The starting design was a 93-residue, three-helix minibinder that lay against a CsbD family protein from the Mycobacterium simiae complex, mainly through its first and third helices. Every structure here was computed, and every binding outcome is a prediction drawn from those models, not a measurement.

Target sequence: MVDIIRGVVDDVVGKAKEVVGTVAGRNDWITEGQAQQDKAEALRNATKKEAQADKARAEAKIHEARQRAEQN

Starting binder sequence: SKELEEIVQTLINAVETVRAAIEKQLDAAPDPNSVRTKKLREIIDDLDKLLSSLYDMKKKVEEGGEEAEKKVQFEAIDAIKDFWDILIKLAAA

Here is the predicted structure of the unmutated complex.
Amino acid sequence: MVDIIRGVVDDVVGKAKEVVGTVAGRNDWITEGQAQQDKAEALRNATKKEAQADKARAEAKIHEARQRAEQN
Amino acid sequence: SKELEEIVQTLINAVETVRAAIEKQLDAAPDPNSVRTKKLREIIDDLDKLLSSLYDMKKKVEEGGEEAEKKVQFEAIDAIKDFWDILIKLAAA
């Protein structure tokens, strides 16, 4: 269990750094024209979807570990 | 256990890092009342609640005991899920 928790923590920490960097970059685009605002929205949507997919993968790892622990 | 203590401390450090980055965004915000700024403050509140839970977990694992260790393992899983949800909210902000 603890080994899986460590792996999932490393995954979420890595995603946290990625999301922070992406959000910081968006601040530079707030005052730009419409084309840059459309690009920022597309990036928000892509980053959100990627984080959701990563979360689903992490939940699958946790679920597998819980099932193994309960069956033993 | 020492490993679980390190895991909880790693989560605390990551959450505080995200919180600090959001505070920088808020300090630089041209409009403190924008929809985005209000969402960022909401995320700060979520992070503060998560930090409170993580510090409680840190205290439990430092005190030790088999029951505390087992409980903190499950609490860590819940904290990771909460952190992930906060990151998704931040990504959309």

In the binder's first helix, I7, T10, L11, A14, V18 and A21 followed a hydrophobic stripe formed by target I5, V9, V13 and V20. The third helix met the same target helix through I80, F83, L87 and L90, while its W84, I88 and A91 reached another, running from target R44 to R66. From the binder's second helix, R36 hydrogen-bonded to target N27.

## Mutant 1: L90->E + A92->V

With L90->E + A92->V, the design was expected to be a weaker binder. Binder L90 had covered target V19 and V23, while A92 only grazed the target. The mutant could not be placed reliably, so its contacts are unknown, though a carboxylate would plausibly suit those valines poorly.

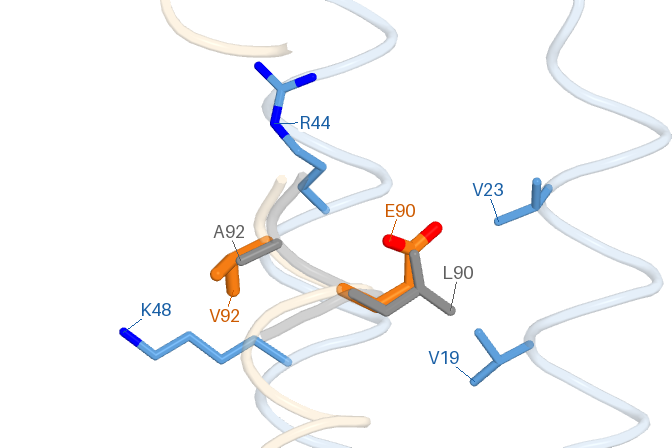
L90->E + A92->V near target V19, V23, R44 and K48, with old side chains in gray, new ones in orange and target residues in blue. Only one of the repeated predictions is pictured each time, with dashes for its possible hydrogen bonds; the text follows the consensus of the predictions, so the two can differ.

## Mutant 2: I80->E + K81->F

Predicted binding held about level after I80->E + K81->F in the third helix. Binder E80 still lay against target V8 and V9, perhaps using its methylene groups. F81 removed a positive charge near target R66 and settled against K55, A58, E59 and I62. A gain at one position may have hidden a cost at the other.

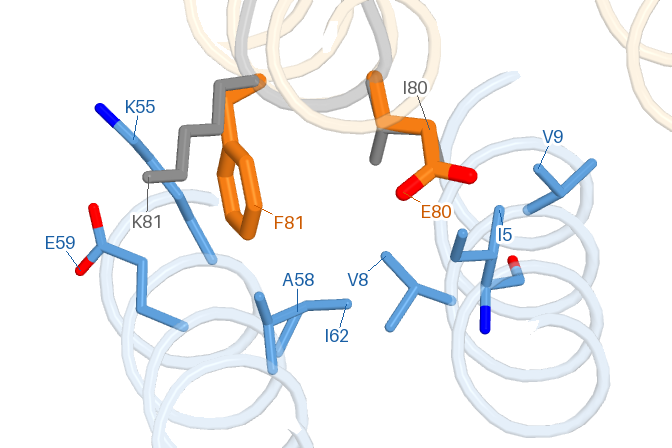
I80->E + K81->F beside target V8, V9, K55, A58, E59 and I62.

## Mutant 3: E3->R + E6->K

Reversing two first-helix charges, E3->R + E6->K, left the design about as likely to bind, by the model. Binder R3 turned a repulsion with target D3 into a salt bridge, but both original bridges to target R6 disappeared, possibly an even trade.

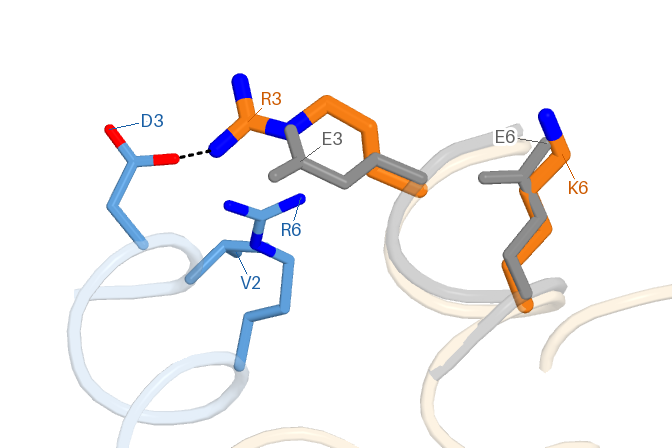
E3->R + E6->K with target V2, D3 and R6.

## Mutant 4: E3->I + V18->S

E3->I + V18->S made little difference to expected binding. Binder I3 kept target V2 while shedding both the attraction to R6 and the repulsion from D3. The small, polar S18 only brushed target V20, which valine had covered. Elsewhere, binder R36 gained a salt bridge to target D28, which may have compensated.

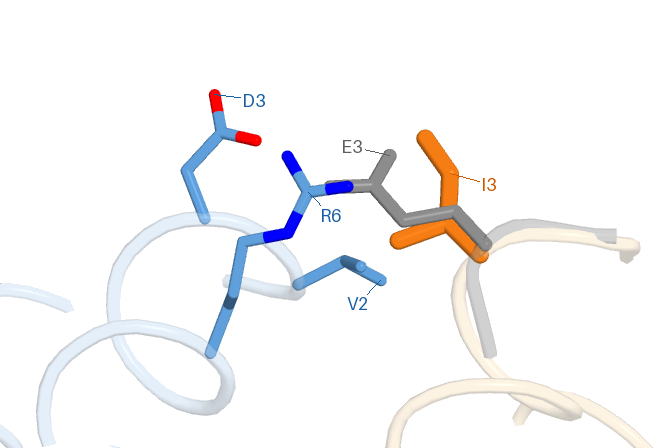
E3->I next to target V2, D3 and R6.

## Mutant 5: E6->Q + Q73->R

The model rated E6->Q + Q73->R about equal to the starting design. Neutral Q6 lost the salt bridge to target R6, while R73 leaned on target V2 and I5 as glutamine had. That bridge appeared dispensable.

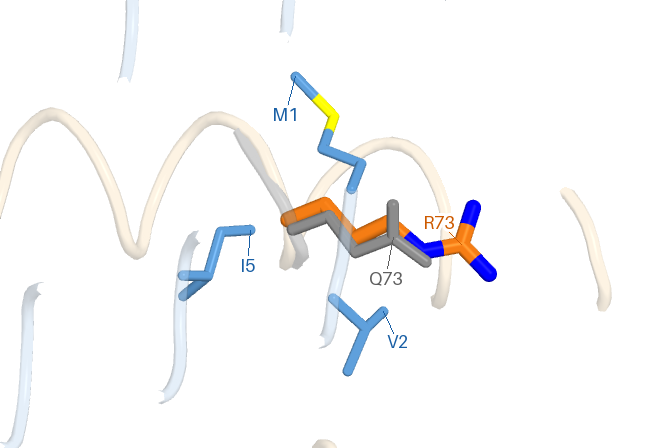
Q73->R by target M1, V2 and I5.

## Mutant 6: E6->Y + L90->Y

Two tyrosines, E6->Y + L90->Y, gave neither a stronger nor a weaker predicted binder. Y6 scarcely reached target R6. Y90 kept target V19 and V23 and added V20, which binder V18 gave up, so this patch seemed to have room for a ring.

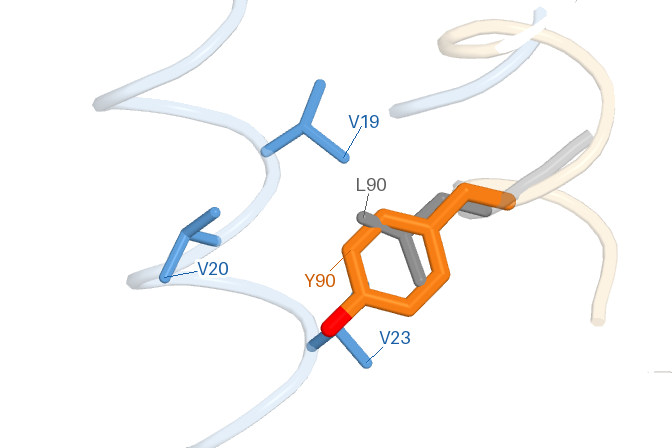
L90->Y against target V19, V20 and V23.

## Mutant 7: R36->N + A92->L

R36->N + A92->L was less likely to bind, by the model. The shorter N36 lost the hydrogen bond to target N27. L92 reached target K48, but binder I88 and A91 both lost touch with that lysine, suggesting that the added bulk displaced existing packing. Either substitution could have been responsible.

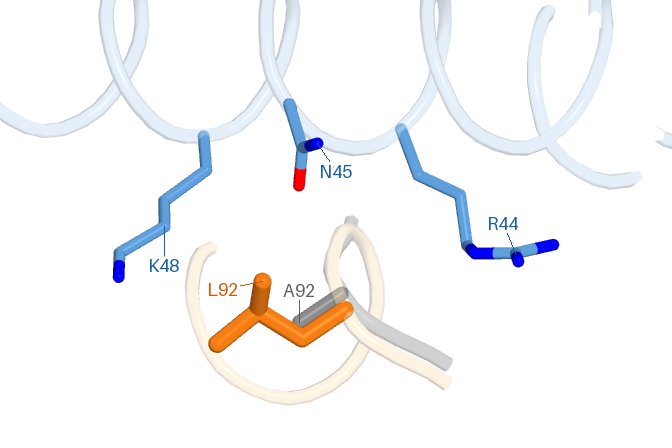
A92->L near target R44, N45 and K48.

## Mutant 8: W84->Y

The single substitution W84->Y was expected to make a stronger binder, and it became the best design so far. The tryptophan had sat between two target helices, touching D11, V12, D54, K55 and A58 and hydrogen-bonding to the backbone of A51. Tyrosine retained most of that packing, exchanged D11 for K15, and bonded to the backbone of target V12 instead. A slimmer ring tipped with a hydroxyl probably fitted this groove better.

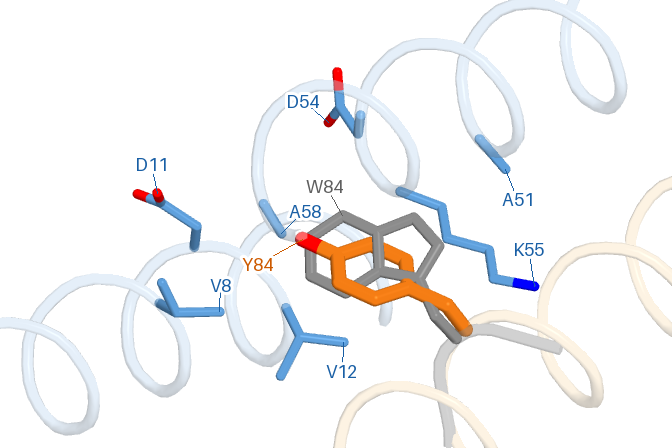
W84->Y among target D11, V12, A51, D54, K55 and A58.

## Mutant 9: A76->S + F83->Y

Added to the Y84 design, A76->S + F83->Y left predicted binding about unchanged. Binder position 76 remained at the fringe of target I5, and Y83 covered target V12 and A16 just as phenylalanine had. Neither new hydroxyl found a hydrogen-bond partner on the target.

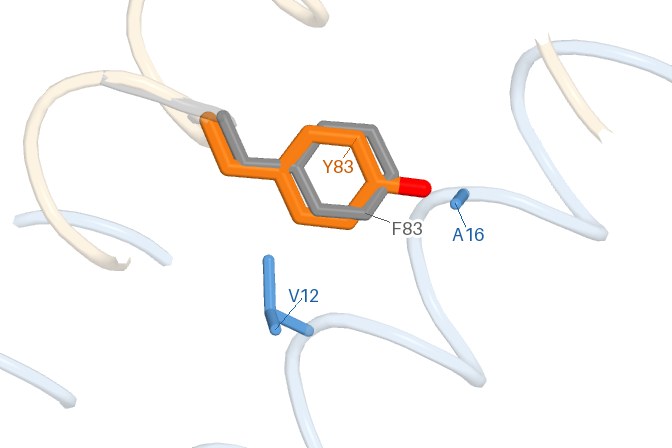
F83->Y beside target V12 and A16.

## Mutant 10: I88->D + A91->Y

A weaker binder was predicted for I88->D + A91->Y. Binder I88 had rested on target A51 and Q52, whereas the short, charged aspartate hardly reached that helix. Y91 gained target V19, T22 and A51 but lost K48. The extra ring may have crowded the site, or simply failed to repay the loss of isoleucine.

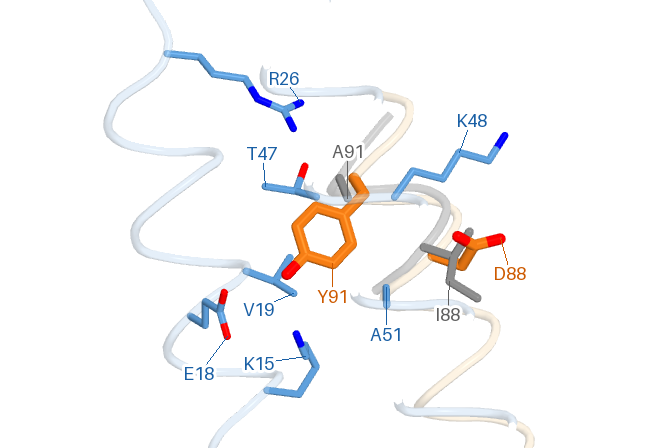
I88->D + A91->Y with target V19, R26, T47, K48 and A51.

## Mutant 11: F83->R + A91->V

By the model, F83->R + A91->V made binding far less likely, and no dependable arrangement of the complex emerged. Binder F83 had faced nonpolar target V12 and A16, where burying a charge should be costly. The branched V91 may also have fitted poorly where alanine had met target T47 and K48.

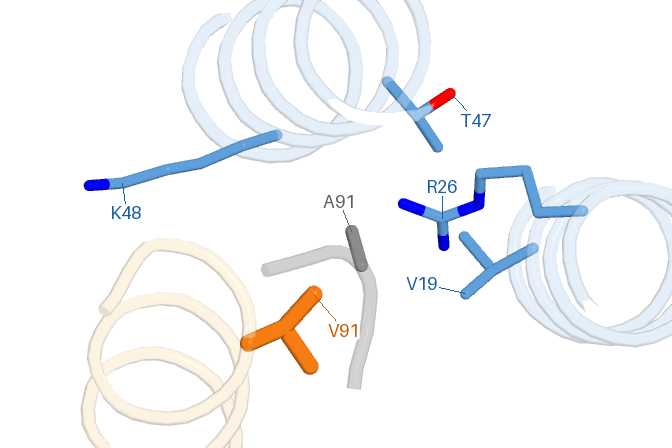
A91->V laid onto the earlier design's pose, near target V19, R26, T47 and K48.

## Mutant 12: R36->A + F83->M

R36->A + F83->M was expected to bind about as well as the best design so far. A36 gave up the hydrogen bond to target N27, and M83 held target V12 but not A16. A flexible hydrophobic side chain apparently sufficed at 83, and the N27 bond seemed to matter little.

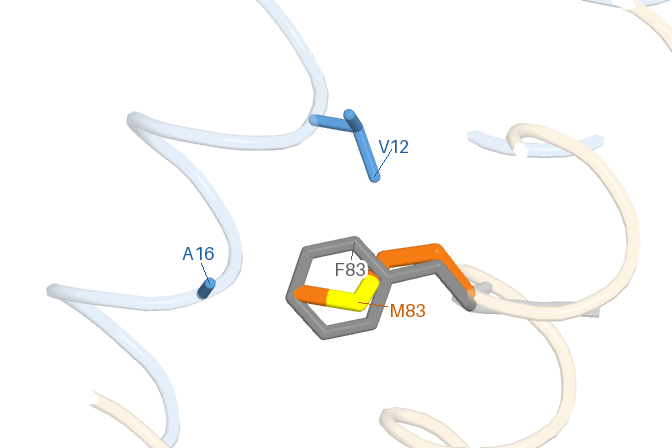
F83->M with target V12 and A16.

## Mutant 13: E3->W + Q73->L

The prediction hardly moved with E3->W + Q73->L. W3 removed the like charge near target D3 but, for all its size, touched only V2. L73 drew away from target V2 and I5. Greater hydrophobicity bought no new packing at this end.

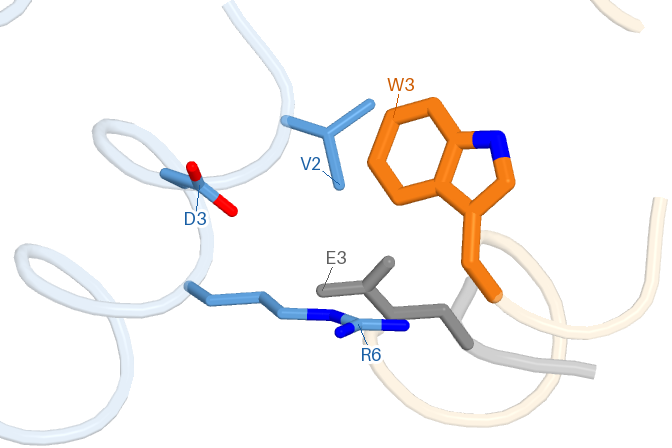
E3->W near target V2, D3 and R6.

## Mutant 14: F74->Y + K81->Y

F74->Y + K81->Y was more likely to bind, by the model, and both substitutions were carried forward with Y84. These third-helix positions had only skimmed the target in the previous design. Now Y74 lay against target R66 and Y81 against E59, while binder Q25 picked up target V23. Tyrosine may suit such long, charged neighbors by offering a flat face with a polar edge, though the two contributions were not separated.

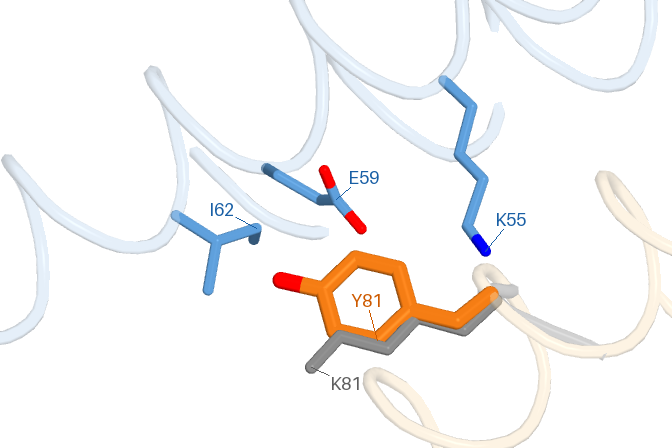
K81->Y alongside target K55, E59 and I62.

## Mutant 15: E3->K + A21->L

The first-helix pair E3->K + A21->L yielded a stronger predicted binder and became the best design so far. K3 traded the salt bridge with target R6 for one with D3, removing a repulsion. L21 extended alanine's contact with target V20 to V23 and A24, although binder V18 lost V20. A similar D3 bridge had brought no net gain in mutant 3, which hints at a role for leucine, but neither substitution was tested alone.

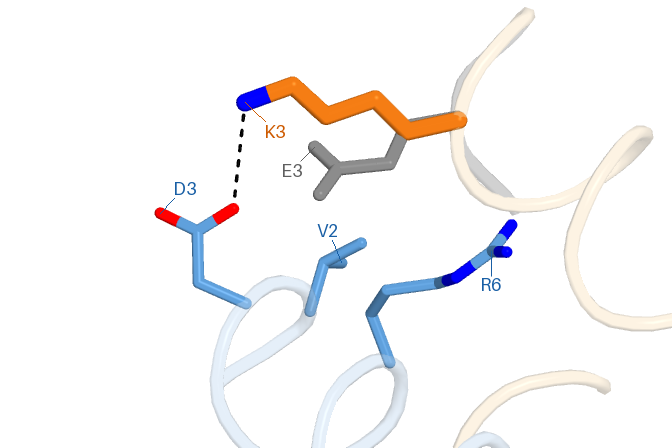
E3->K beside target V2, D3 and R6.

## Mutant 16: P30->F + I80->D

P30->F + I80->D was expected to be a much weaker binder, and the model could not settle on how it sat. By this stage, binder loop residue P30 touched target W29, and I80 covered target V8, V9 and V12. Glutamate had been tolerated at 80 alongside K81->F, but aspartate offers less hydrocarbon and may have forced its charge against the valines. Replacing proline could also have loosened the loop.

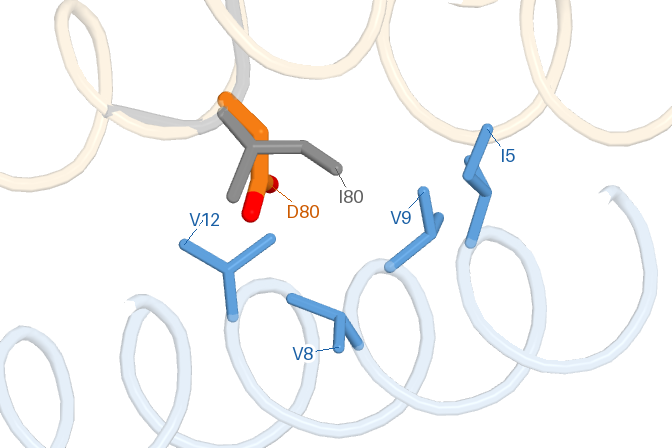
I80->D laid onto the earlier design's pose, with target I5, V8, V9 and V12.

## Mutant 17: R36->S

On its own, R36->S made the design less likely to bind, by the model. In the best design so far, R36 lay against target D28 and W29 and formed a salt bridge with D28. Serine held neither, and binder Q25 and A29 also lost their contacts with W29. Arginine probably mattered more here than in mutant 12, when it had offered only a hydrogen bond to target N27.

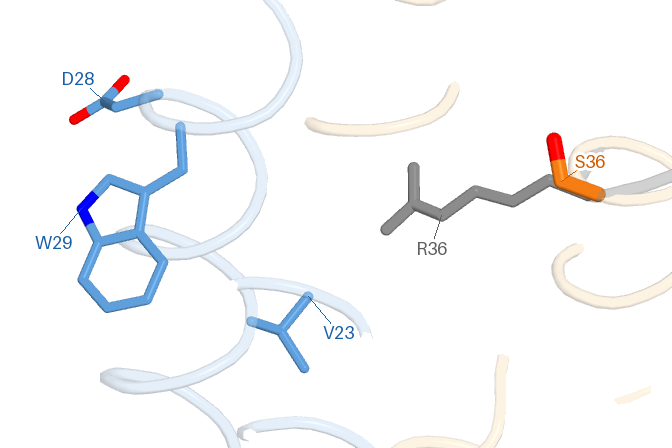
R36->S near target V23, D28 and W29.

## Mutant 18: F83->L + A91->Q

Expected binding weakened with F83->L + A91->Q. L83 kept target V12 but lost A16, as the tolerated methionine had. Q91 added hydrogen bonds to target R26 and T47, yet binder Y84 lost its bond to the backbone of target V12. New contacts at the helix end may have come at the expense of the central fit.

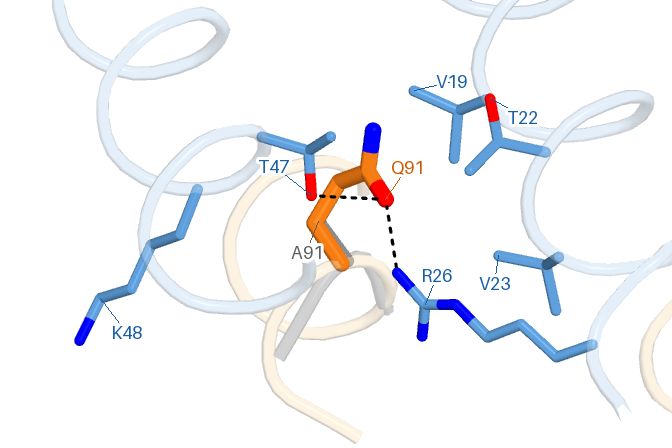
A91->Q among target V19, R26, T47 and K48.

## Mutant 19: T37->L + D85->W

The model made T37->L + D85->W a far weaker binder. W85 still touched target K55 but could not replace aspartate's salt bridge, and L37 lost threonine's faint contact with target W29. Binder Q25 also lost its backbone hydrogen bond to W29. These polar losses may have contributed, though the contacts do not fully explain so large a drop.

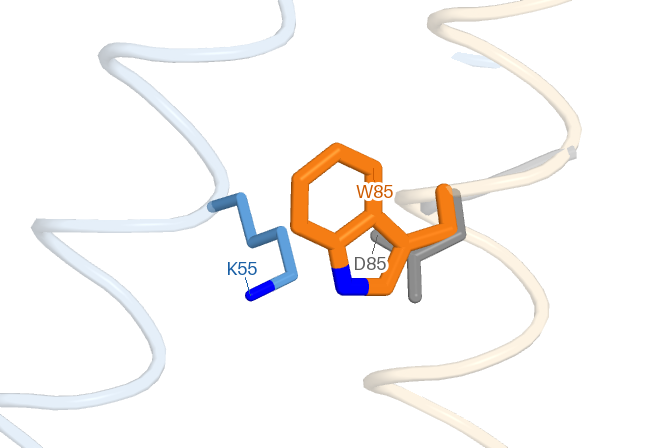
D85->W next to target K55.

## The final design

The best design overall was mutant 15, carrying E3->K + A21->L + F74->Y + K81->Y + W84->Y. It was expected to be a far stronger binder than the starting design, and its interface was modeled with confidence.

Final binder sequence: SKKLEEIVQTLINAVETVRALIEKQLDAAPDPNSVRTKKLREIIDDLDKLLSSLYDMKKKVEEGGEEAEKKVQYEAIDAIYDFYDILIKLAAA

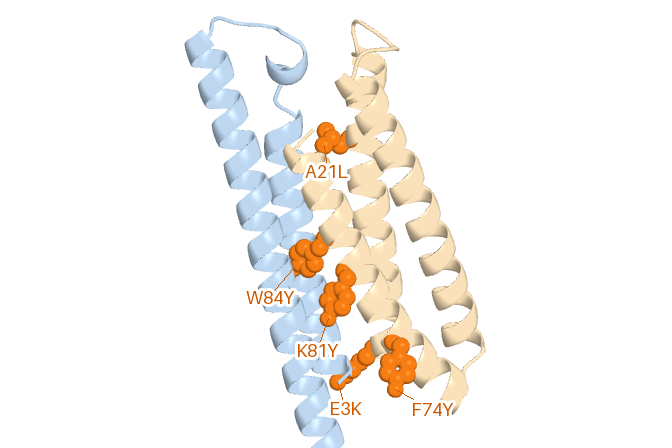
The whole final complex, with the target in pale blue, the binder in pale orange and side chains that differ from the start as orange spheres.

## What this target wants

The predictions favor nonpolar cover along the target's stripe from I5 to A24, supplied by binder I7, L11, A14, L21, I80, F83, L87 and L90. In the groove between the target's helices, they prefer tyrosine to tryptophan at binder position 84, the only gain traced to a single substitution. Y74 with Y81, facing target R66 and E59, was favored as a pair, as was K3 with L21.

Around that core, the favored design matches charges: binder K3 with target D3, R36 with target D28, and D85 with target K55. The case for R36 is the most direct, once it also lies against target W29. Binder positions 3, 6 and 73 accepted varied side chains.

The predictions argue against aspartate at binder positions 80 and 88, arginine at 83 and glutamate at 90, each a charge in place of hydrophobic packing. They also discourage enlarging A91 or A92, or replacing P30 or D85 with a bulky ring. All of these warnings come from paired substitutions, so individual blame is uncertain. Together they favor a hydrophobic core, complementary charges at its rim and small residues at the end of the third helix.